The starting design is a nanobody that sits across a helical face of a Bacteroidota Fic family protein and reaches into a neighboring loop. The structures and binding effects described here are all computational predictions, not measurements.

Target: MEGKPVVAPINEVQEVRNALKAYELLDTLDPCKVDDLLKAHATMEVGLIDEIGCFRKGGAGVVSGKTVIHYAPDAERVPFLVNDLFEWLRTTDEHPLIASCVFHYEFEFIHPFADGNGRTGRLWQTLILSRWRSIFKNLPIENIVYKYQKEYYKAIAVSGGKAGCTPFVEFVLGVIAETLTTQETTRKTTQEIILEAIARNPSITRAELAEVVGISPDGVKYHLQKLTKSGRLKRVGSTRRGEWVIE

Starting design: EVQLVESGGGLVRAGGSLRLSCAASLRKVRGSVKAMGWFRQDPGKEREFVAAIYTGDGYTSYPDSVKGRFTISKDNARNAVYLQMNNLKPEDTAVYYCAVSFFHSLDEEAYGYWGQGTQVTVSS

Predicted structure:
Amino acid sequence: MEGKPVVAPINEVQEVRNALKAYELLDTLDPCKVDDLLKAHATMEVGLIDEIGCFRKGGAGVVSGKTVIHYAPDAERVPFLVNDLFEWLRTTDEHPLIASCVFHYEFEFIHPFADGNGRTGRLWQTLILSRWRSIFKNLPIENIVYKYQKEYYKAIAVSGGKAGCTPFVEFVLGVIAETLTTQETTRKTTQEIILEAIARNPSITRAELAEVVGISPDGVKYHLQKLTKSGRLKRVGSTRRGEWVIE
Amino acid sequence: EVQLVESGGGLVRAGGSLRLSCAASLRKVRGSVKAMGWFRQDPGKEREFVAAIYTGDGYTSYPDSVKGRFTISKDNARNAVYLQMNNLKPEDTAVYYCAVSFFHSLDEEAYGYWGQGTQVTVSS
């Protein structure tokens, strides 16, 4: 079976079809369930490899050119490591942005499948983020977060798992927001999106606005304060029952 | 906050043995230690992984350069780790550092906390 000719074109089409189906599962997958990880892998890799929806039975090496960079853990340890990682994910109180980066870095180390670790890991990172903000379902966020993933991992490693630093989370959200603007969100500044949402619902709450806009409540608060200070926006009525007025 | 204190270093002849100890003092940490390890560094050289032990399943990892000669062990109650070094060679001469990680990766970057180091010198 040295034949390459038929498998290569079919594999490319199959990869795209599989990815589309796997991403359709995002609303139904539980990021904290190992069985759902196996289901997602099976969906992502069907028709591409034999060992789908199950952990690898053999060893794995990470290769750069002709050189093996490191070896993944023994296959017999994979179930323990994955279960321990998922227990951490279930019990962590880290911000979802941070948790997704730690999960992805640890997932790359464990390398639990015979193939499809990259695609499945990126899907899972998106899944974790999407439970915090639905906008991440449609963003190519894994590449953006990957740029800072190593810095997060080091910072969390140094802090013993502590990272409840609001300025740090706000910095990362700022980078993500800037990237969205640069990468052709084709539109409007975050402030313009907020103004449009308010125009549709002048009584919209900060929590509802965070959902609609797809940013944190603190990010919404920041923009509302900027808009108010600039005179673009005004709060009328009581703090709790007031309305926003666009000037 | 994590503080690591190594002990047990010193001068030994080739073929001899040393036992290194490392006690970890944990304060205001949110996670649990997942791995404890030893690294070593000679002046002018890159830091080298020597041994690690997982606190959960007790799995140990060693590079080929020390496998069979070095043994890592742990005392979870004291958050302590030990390195028994047997059949020491002159090339084992280095400063040995204890490190802890709150994550599963054994990459050097996963070890967020490091001791000050203890000198091991192996004379021929």

Residues are numbered sequentially along each chain, not by an antibody scheme. The binder's CDR3 lies along the target's Val102, Tyr105, Glu106 and Phe109 and extends toward Gly160. From CDR1 and CDR2, Arg30, Lys34 and Asp57 form salt bridges with the target's Asp93, Asp84 and Arg77, respectively.

The first step changes histidine 104 to isoleucine, glutamate 109 to glycine and alanine 110 to aspartate in CDR3. His104 hydrogen-bonds to the target's Asp84 and Glu106, Glu109 pairs with its Lys150, and Ala110 rests on its Tyr153. The variant is predicted to bind better and becomes the best design so far. In a shifted pose, Ile104 keeps a backbone hydrogen bond to Glu106 and lies against the target's Leu85, Phe109 and Ile110, a greasy patch that plausibly suits it. Gly109 bonds backbone to backbone with the target's Gly161, while Asp110 hydrogen-bonds to the target's Tyr105 and Cys165 backbone. No single mutation can be credited.

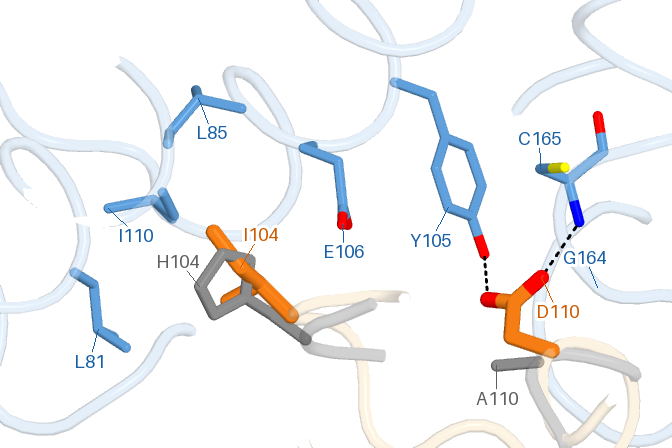
Histidine 104 to isoleucine and alanine 110 to aspartate near the target's Leu85, Tyr105, Ile110 and Cys165, with old side chains (gray) laid onto the new pose, new ones orange and target residues blue. These views use one predicted model apiece and draw its polar contacts as dashes; the text counts only contacts that most of the models share.

The next step changes phenylalanine 103 to tryptophan, where the binder's ring sits among the target's Val102, Tyr105, Glu106 and Cys165. This is predicted to diminish binding greatly. No reliable pose emerges, perhaps because the larger ring does not fit.

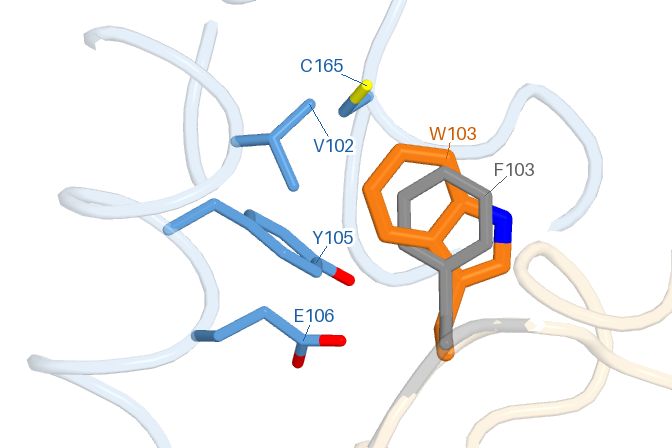
Phenylalanine 103 to tryptophan, with the target's Val102, Tyr105, Glu106 and Cys165.

Aspartate 57 to glycine is then paired with glycine 109 to alanine. The binder's Asp57 touches the target's Phe80 as well as bridging to Arg77, and Gly109 bonds to the target's Gly161. The variant is expected to be a much weaker binder. It has no dependable placement, and either the lost charge or the added methyl group could be responsible.

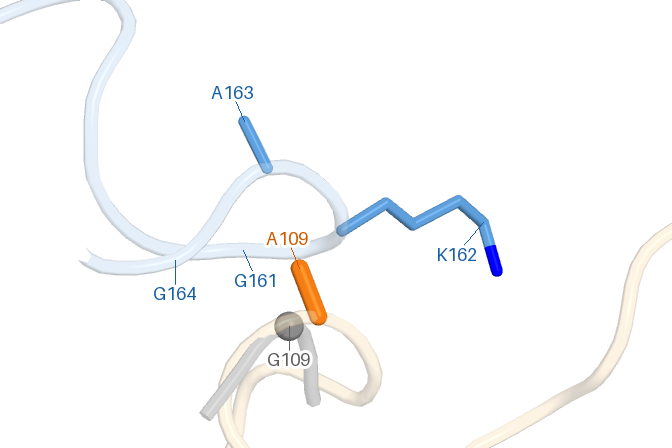
Glycine 109 to alanine, laid onto the earlier pose beside the target's Gly161 to Gly164.

Aspartate 57 to phenylalanine, made alone, alters the same partner of the target's Arg77 and Phe80. It is computed to be highly unfavorable. The binder finds no convincing pose, suggesting that an aromatic ring cannot stand in for the salt bridge.

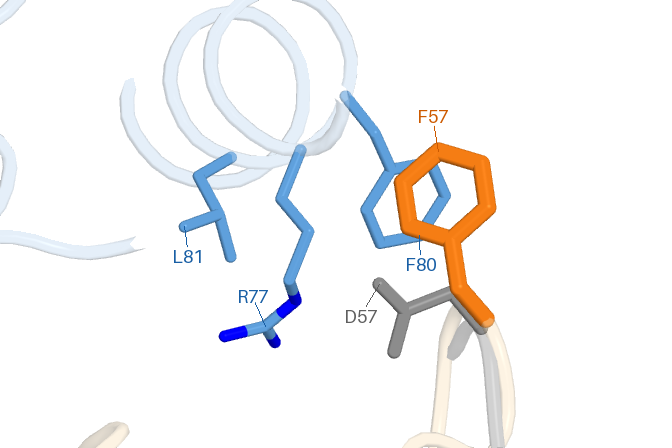
Aspartate 57 to phenylalanine, laid onto the earlier pose near the target's Arg77, Phe80 and Leu81.

The following step changes serine 105 to arginine. The serine lies against the target's Tyr105 and Phe109, with a backbone hydrogen bond to Glu106. The mutation is expected to enhance affinity and is carried forward. Arg105 keeps these contacts, although the binder's Asp107 loses its hydrogen bond to Tyr105. The longer side chain may cover the aromatic rings better, but the contacts alone do not explain the gain.

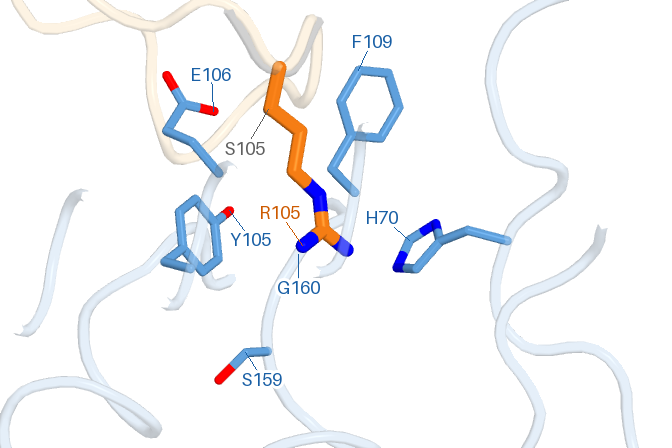
Serine 105 to arginine, with the target's Tyr105, Glu106 and Phe109.

Next come glycine 56 to valine, tyrosine 59 to phenylalanine and phenylalanine 103 to tyrosine. The original residues respectively graze the target's Phe80, rest on Arg77 and sit by Val102 and Tyr105. This combination is predicted to bind worse. Val56 meets the target's Asp84 and Phe59 stays on Arg77, but Tyr103 loses contact with Tyr105. The binder's Tyr54 also gives up its hydrogen bond to Asp84, possibly displaced by the valine.

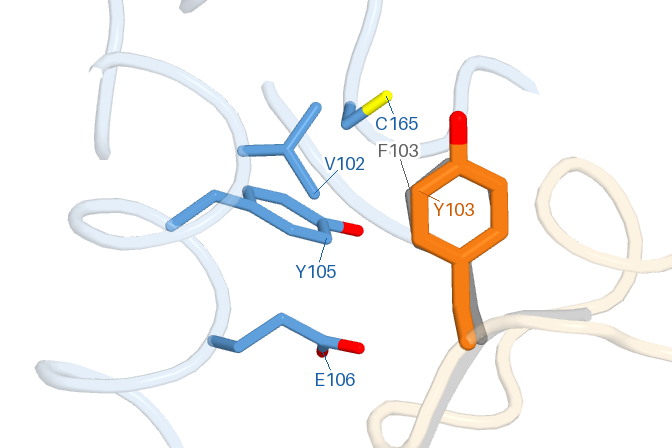
Phenylalanine 103 to tyrosine, with the target's Val102, Tyr105, Glu106 and Cys165.

Tyrosine 59 to phenylalanine and phenylalanine 103 to tyrosine are tried again, now with aspartate 57 to serine at the bridge to the target's Arg77. The set is expected to reduce affinity sharply. The complex cannot be modelled with confidence. Since the two aromatic swaps allowed a pose in the previous step, the missing carboxylate is the likeliest cause.

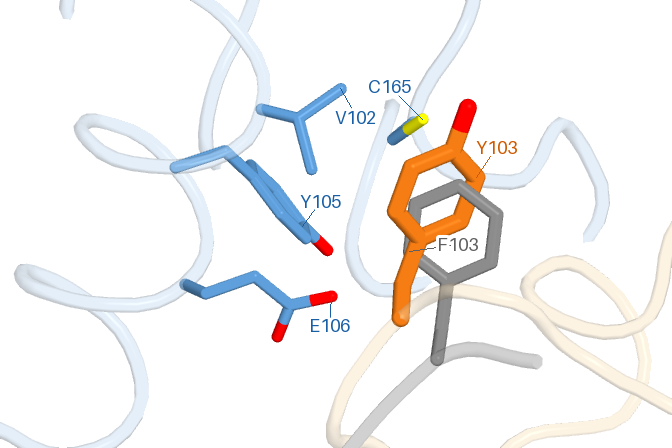
Phenylalanine 103 to tyrosine in this variant, beside the target's Val102, Tyr105, Glu106 and Cys165.

Another step changes arginine 105 to proline, at the residue that lies on the target's Tyr105 and Phe109 and bonds through its backbone to Glu106. The result is predicted to bind far worse. No credible pose remains. Proline has no backbone NH to donate and restricts the loop's shape, either of which could disrupt that bond.

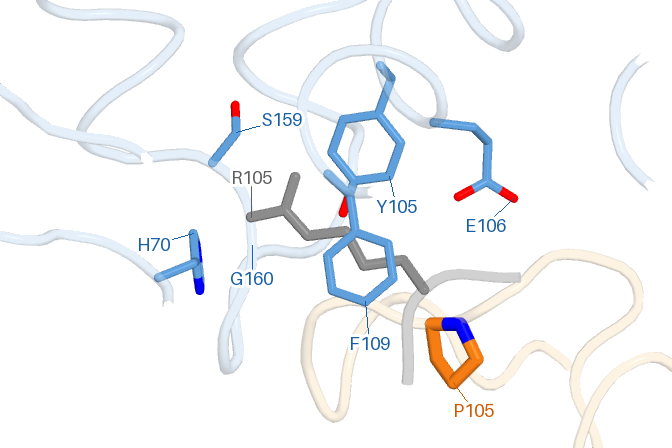
Arginine 105 to proline, laid onto the earlier pose by the target's Tyr105, Glu106 and Phe109.

Glycine 56 to methionine is combined with aspartate 107 to phenylalanine. Gly56 only brushes the target's Phe80, while Asp107 lies on its Gly160 and Gly161 and hydrogen-bonds to the latter's backbone. The pair is computed to be strongly unfavorable. Met56 hardly reaches the target's Asp84, Phe107 meets His70 instead of the glycines, and the binder's Tyr54 and Asp57 lose contact with Phe80. Bulk at either position may push the binder out of place.

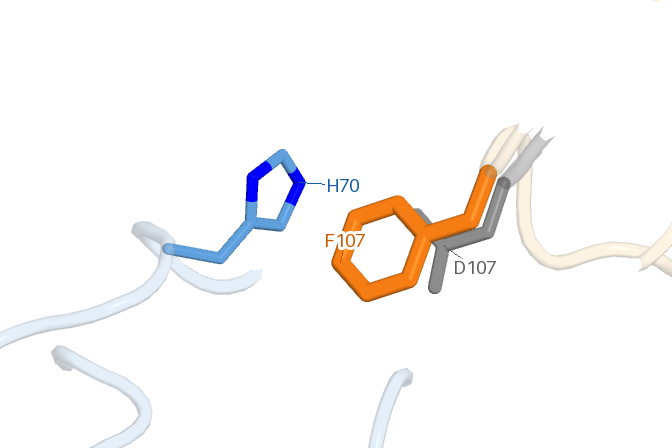
Aspartate 107 to phenylalanine near the target's His70, with the old binder laid onto the new pose.

The next step makes arginine 30 to serine, tyrosine 59 to isoleucine and phenylalanine 103 to proline. These residues contact the target's Asp93, Arg77 and the site around Val102, respectively. The variant is expected to be a far weaker binder. It yields no trustworthy pose, and with a salt bridge and both rings removed together, the cause cannot be assigned.

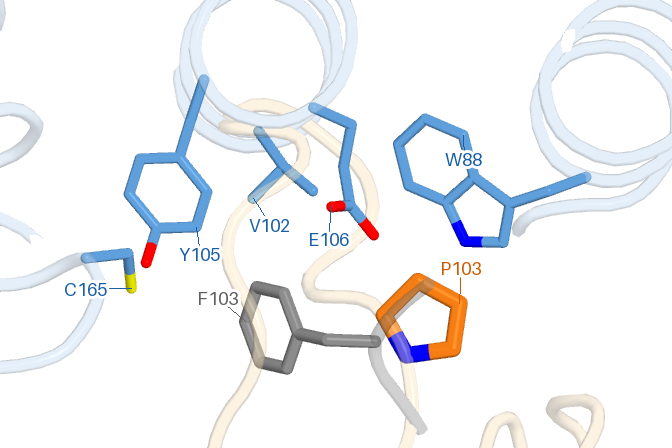
Phenylalanine 103 to proline, laid onto the earlier pose among the target's Trp88, Val102, Tyr105 and Cys165.

Methionine 36 to isoleucine is then made with aspartate 107 to alanine. Met36 has no consistent target contact, whereas Asp107 lies on the target's Gly160 and Gly161. The pair is predicted to boost binding, and both mutations join the best design so far. Ala107 stays on the glycines without the hydrogen bond, and Ile36 remains off the interface. A small, uncharged side chain may be easier to bury there, though an indirect effect of Ile36 is also possible.

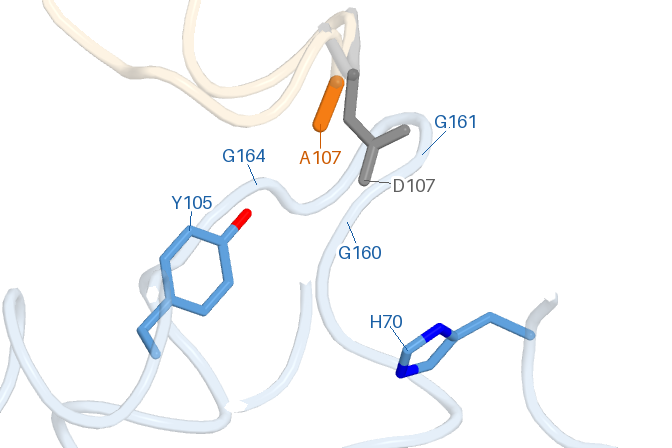
Aspartate 107 to alanine, with the target's Tyr105, Gly160 and Gly161.

Tyrosine 111 to phenylalanine and glycine 112 to alanine alter CDR3 residues with no steady hold on the target. Predicted binding is essentially unchanged, so neither is kept. The new side chains also make no lasting contact, which fits the neutral result.

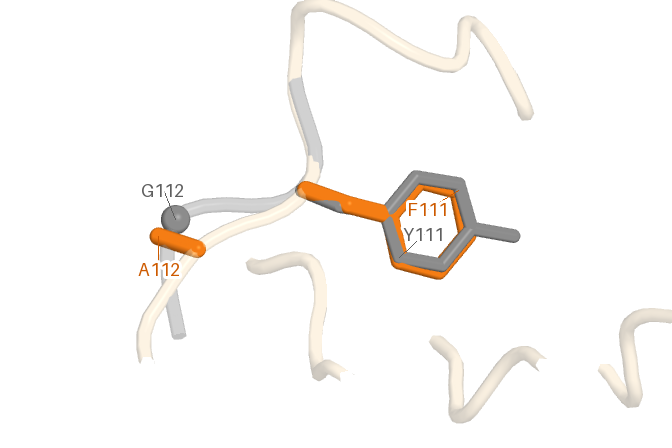
Tyrosine 111 to phenylalanine and glycine 112 to alanine, with no target residue close enough to draw.

Alanine 35 to proline is next paired with tyrosine 111 to phenylalanine, again at positions without stable target contacts. This is expected to reduce affinity. Neither new residue engages the target, yet the binder's Tyr54 loses contact with the target's Phe80 and Leu81. Phe111 was tolerated in the preceding step, so the proline may be distorting the backbone that supports CDR2.

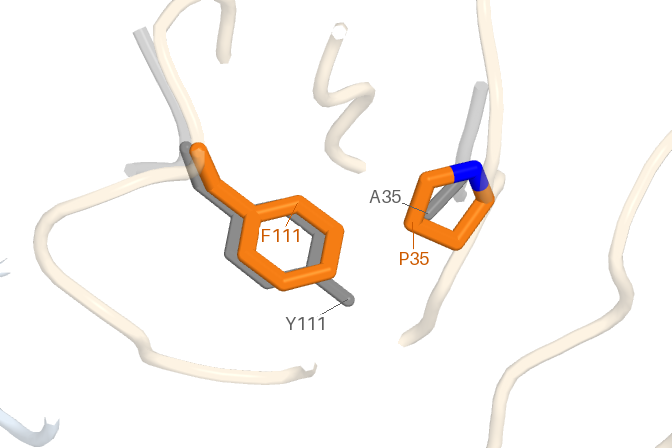
Alanine 35 to proline and tyrosine 111 to phenylalanine, with no target residue in drawing range.

Threonine 55 to leucine changes a CDR2 residue that does not regularly touch the target. It is computed to be about neutral and is not retained. Leu55 likewise makes no steady contact, and the small rearrangements around the target's Lys162 and Leu81 appear to bring no net gain.

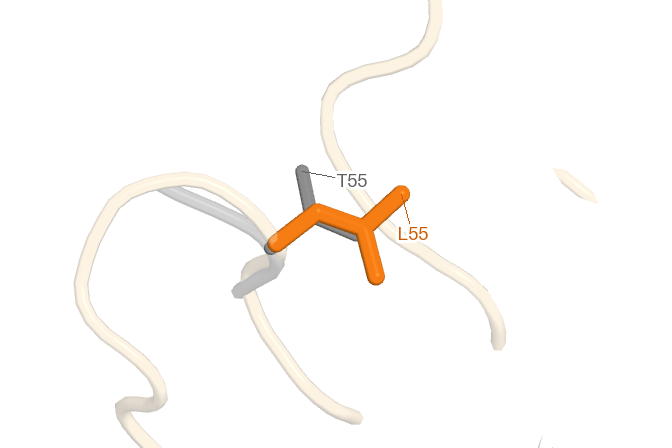
Threonine 55 to leucine, with no target residue near enough to show.

Serine 32 to threonine and alanine 35 to proline follow, both at CDR1 positions lacking persistent target contact. The variant is predicted to bind much worse. Thr32 just skims the target's Asp84, while the binder's Tyr54 loses Phe80, Leu81 and its hydrogen bond to Asp84. Tyr54 is disturbed in both Pro35 variants, which implicates the proline without isolating it.

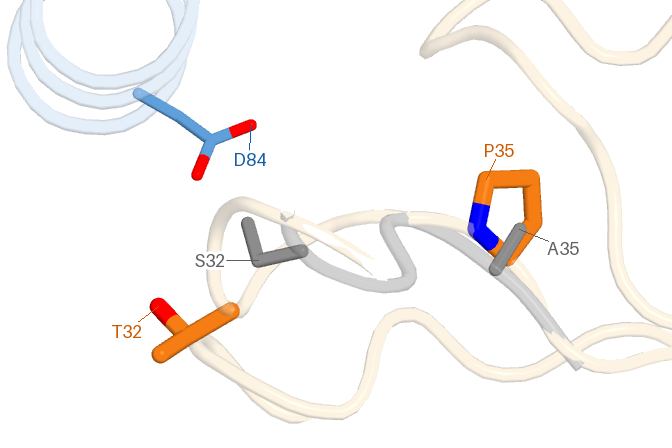
Serine 32 to threonine and alanine 35 to proline near the target's Asp84, with the old binder laid onto the new pose.

A further step changes tyrosine 54 to valine and glycine 109 to alanine. Tyr54 covers the target's Phe80 and Leu81 and hydrogen-bonds to Asp84, while Gly109 bonds to the target's Gly161. The pair is predicted to diminish binding. Val54 makes only a glancing contact with the target's Arg77, and Ala109 moves its backbone bond to Lys162 and touches Ala163. Loss of the tyrosine's ring and hydroxyl is a plausible cause, though the alanine may contribute.

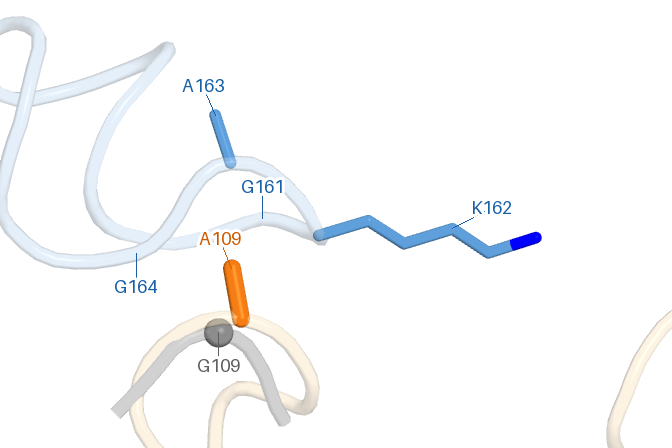
Glycine 109 to alanine, with the target's Gly161, Lys162, Ala163 and Gly164.

The best design overall carries Ile36, Ile104, Arg105, Ala107, Gly109 and Asp110. It is predicted to bind far better than the starting design, with a confidently modelled interface.

Final design: EVQLVESGGGLVRAGGSLRLSCAASLRKVRGSVKAIGWFRQDPGKEREFVAAIYTGDGYTSYPDSVKGRFTISKDNARNAVYLQMNNLKPEDTAVYYCAVSFFIRLAEGDYGYWGQGTQVTVSS

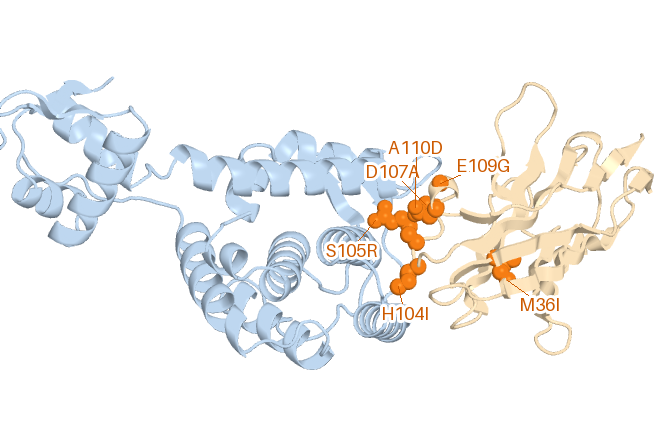
The final complex, with the target pale blue, the binder pale orange and side chains that differ from the start as orange spheres.

Against this target, the predictions favor a CDR3 with phenylalanine at 103 by the target's Val102, a hydrophobic residue at 104 by Leu85 and Ile110, and arginine at 105 over Tyr105 and Phe109, with backbone bonds to Glu106 intact. They favor small residues at binder positions 107 and 109 against the target's glycine-rich loop, and aspartate at 110 to bond with Tyr105 and Cys165, although most of these choices were tested only in combination. On the target's other helix, they favor the binder's Asp57 opposite Arg77, Tyr54 over Phe80 and Leu81, and Lys34 paired with Asp84. They weigh against removing the charge at 57, tryptophan at 103 and proline at 105 and, less certainly, against proline at 35 or 103 and bulky side chains at 56 or 107.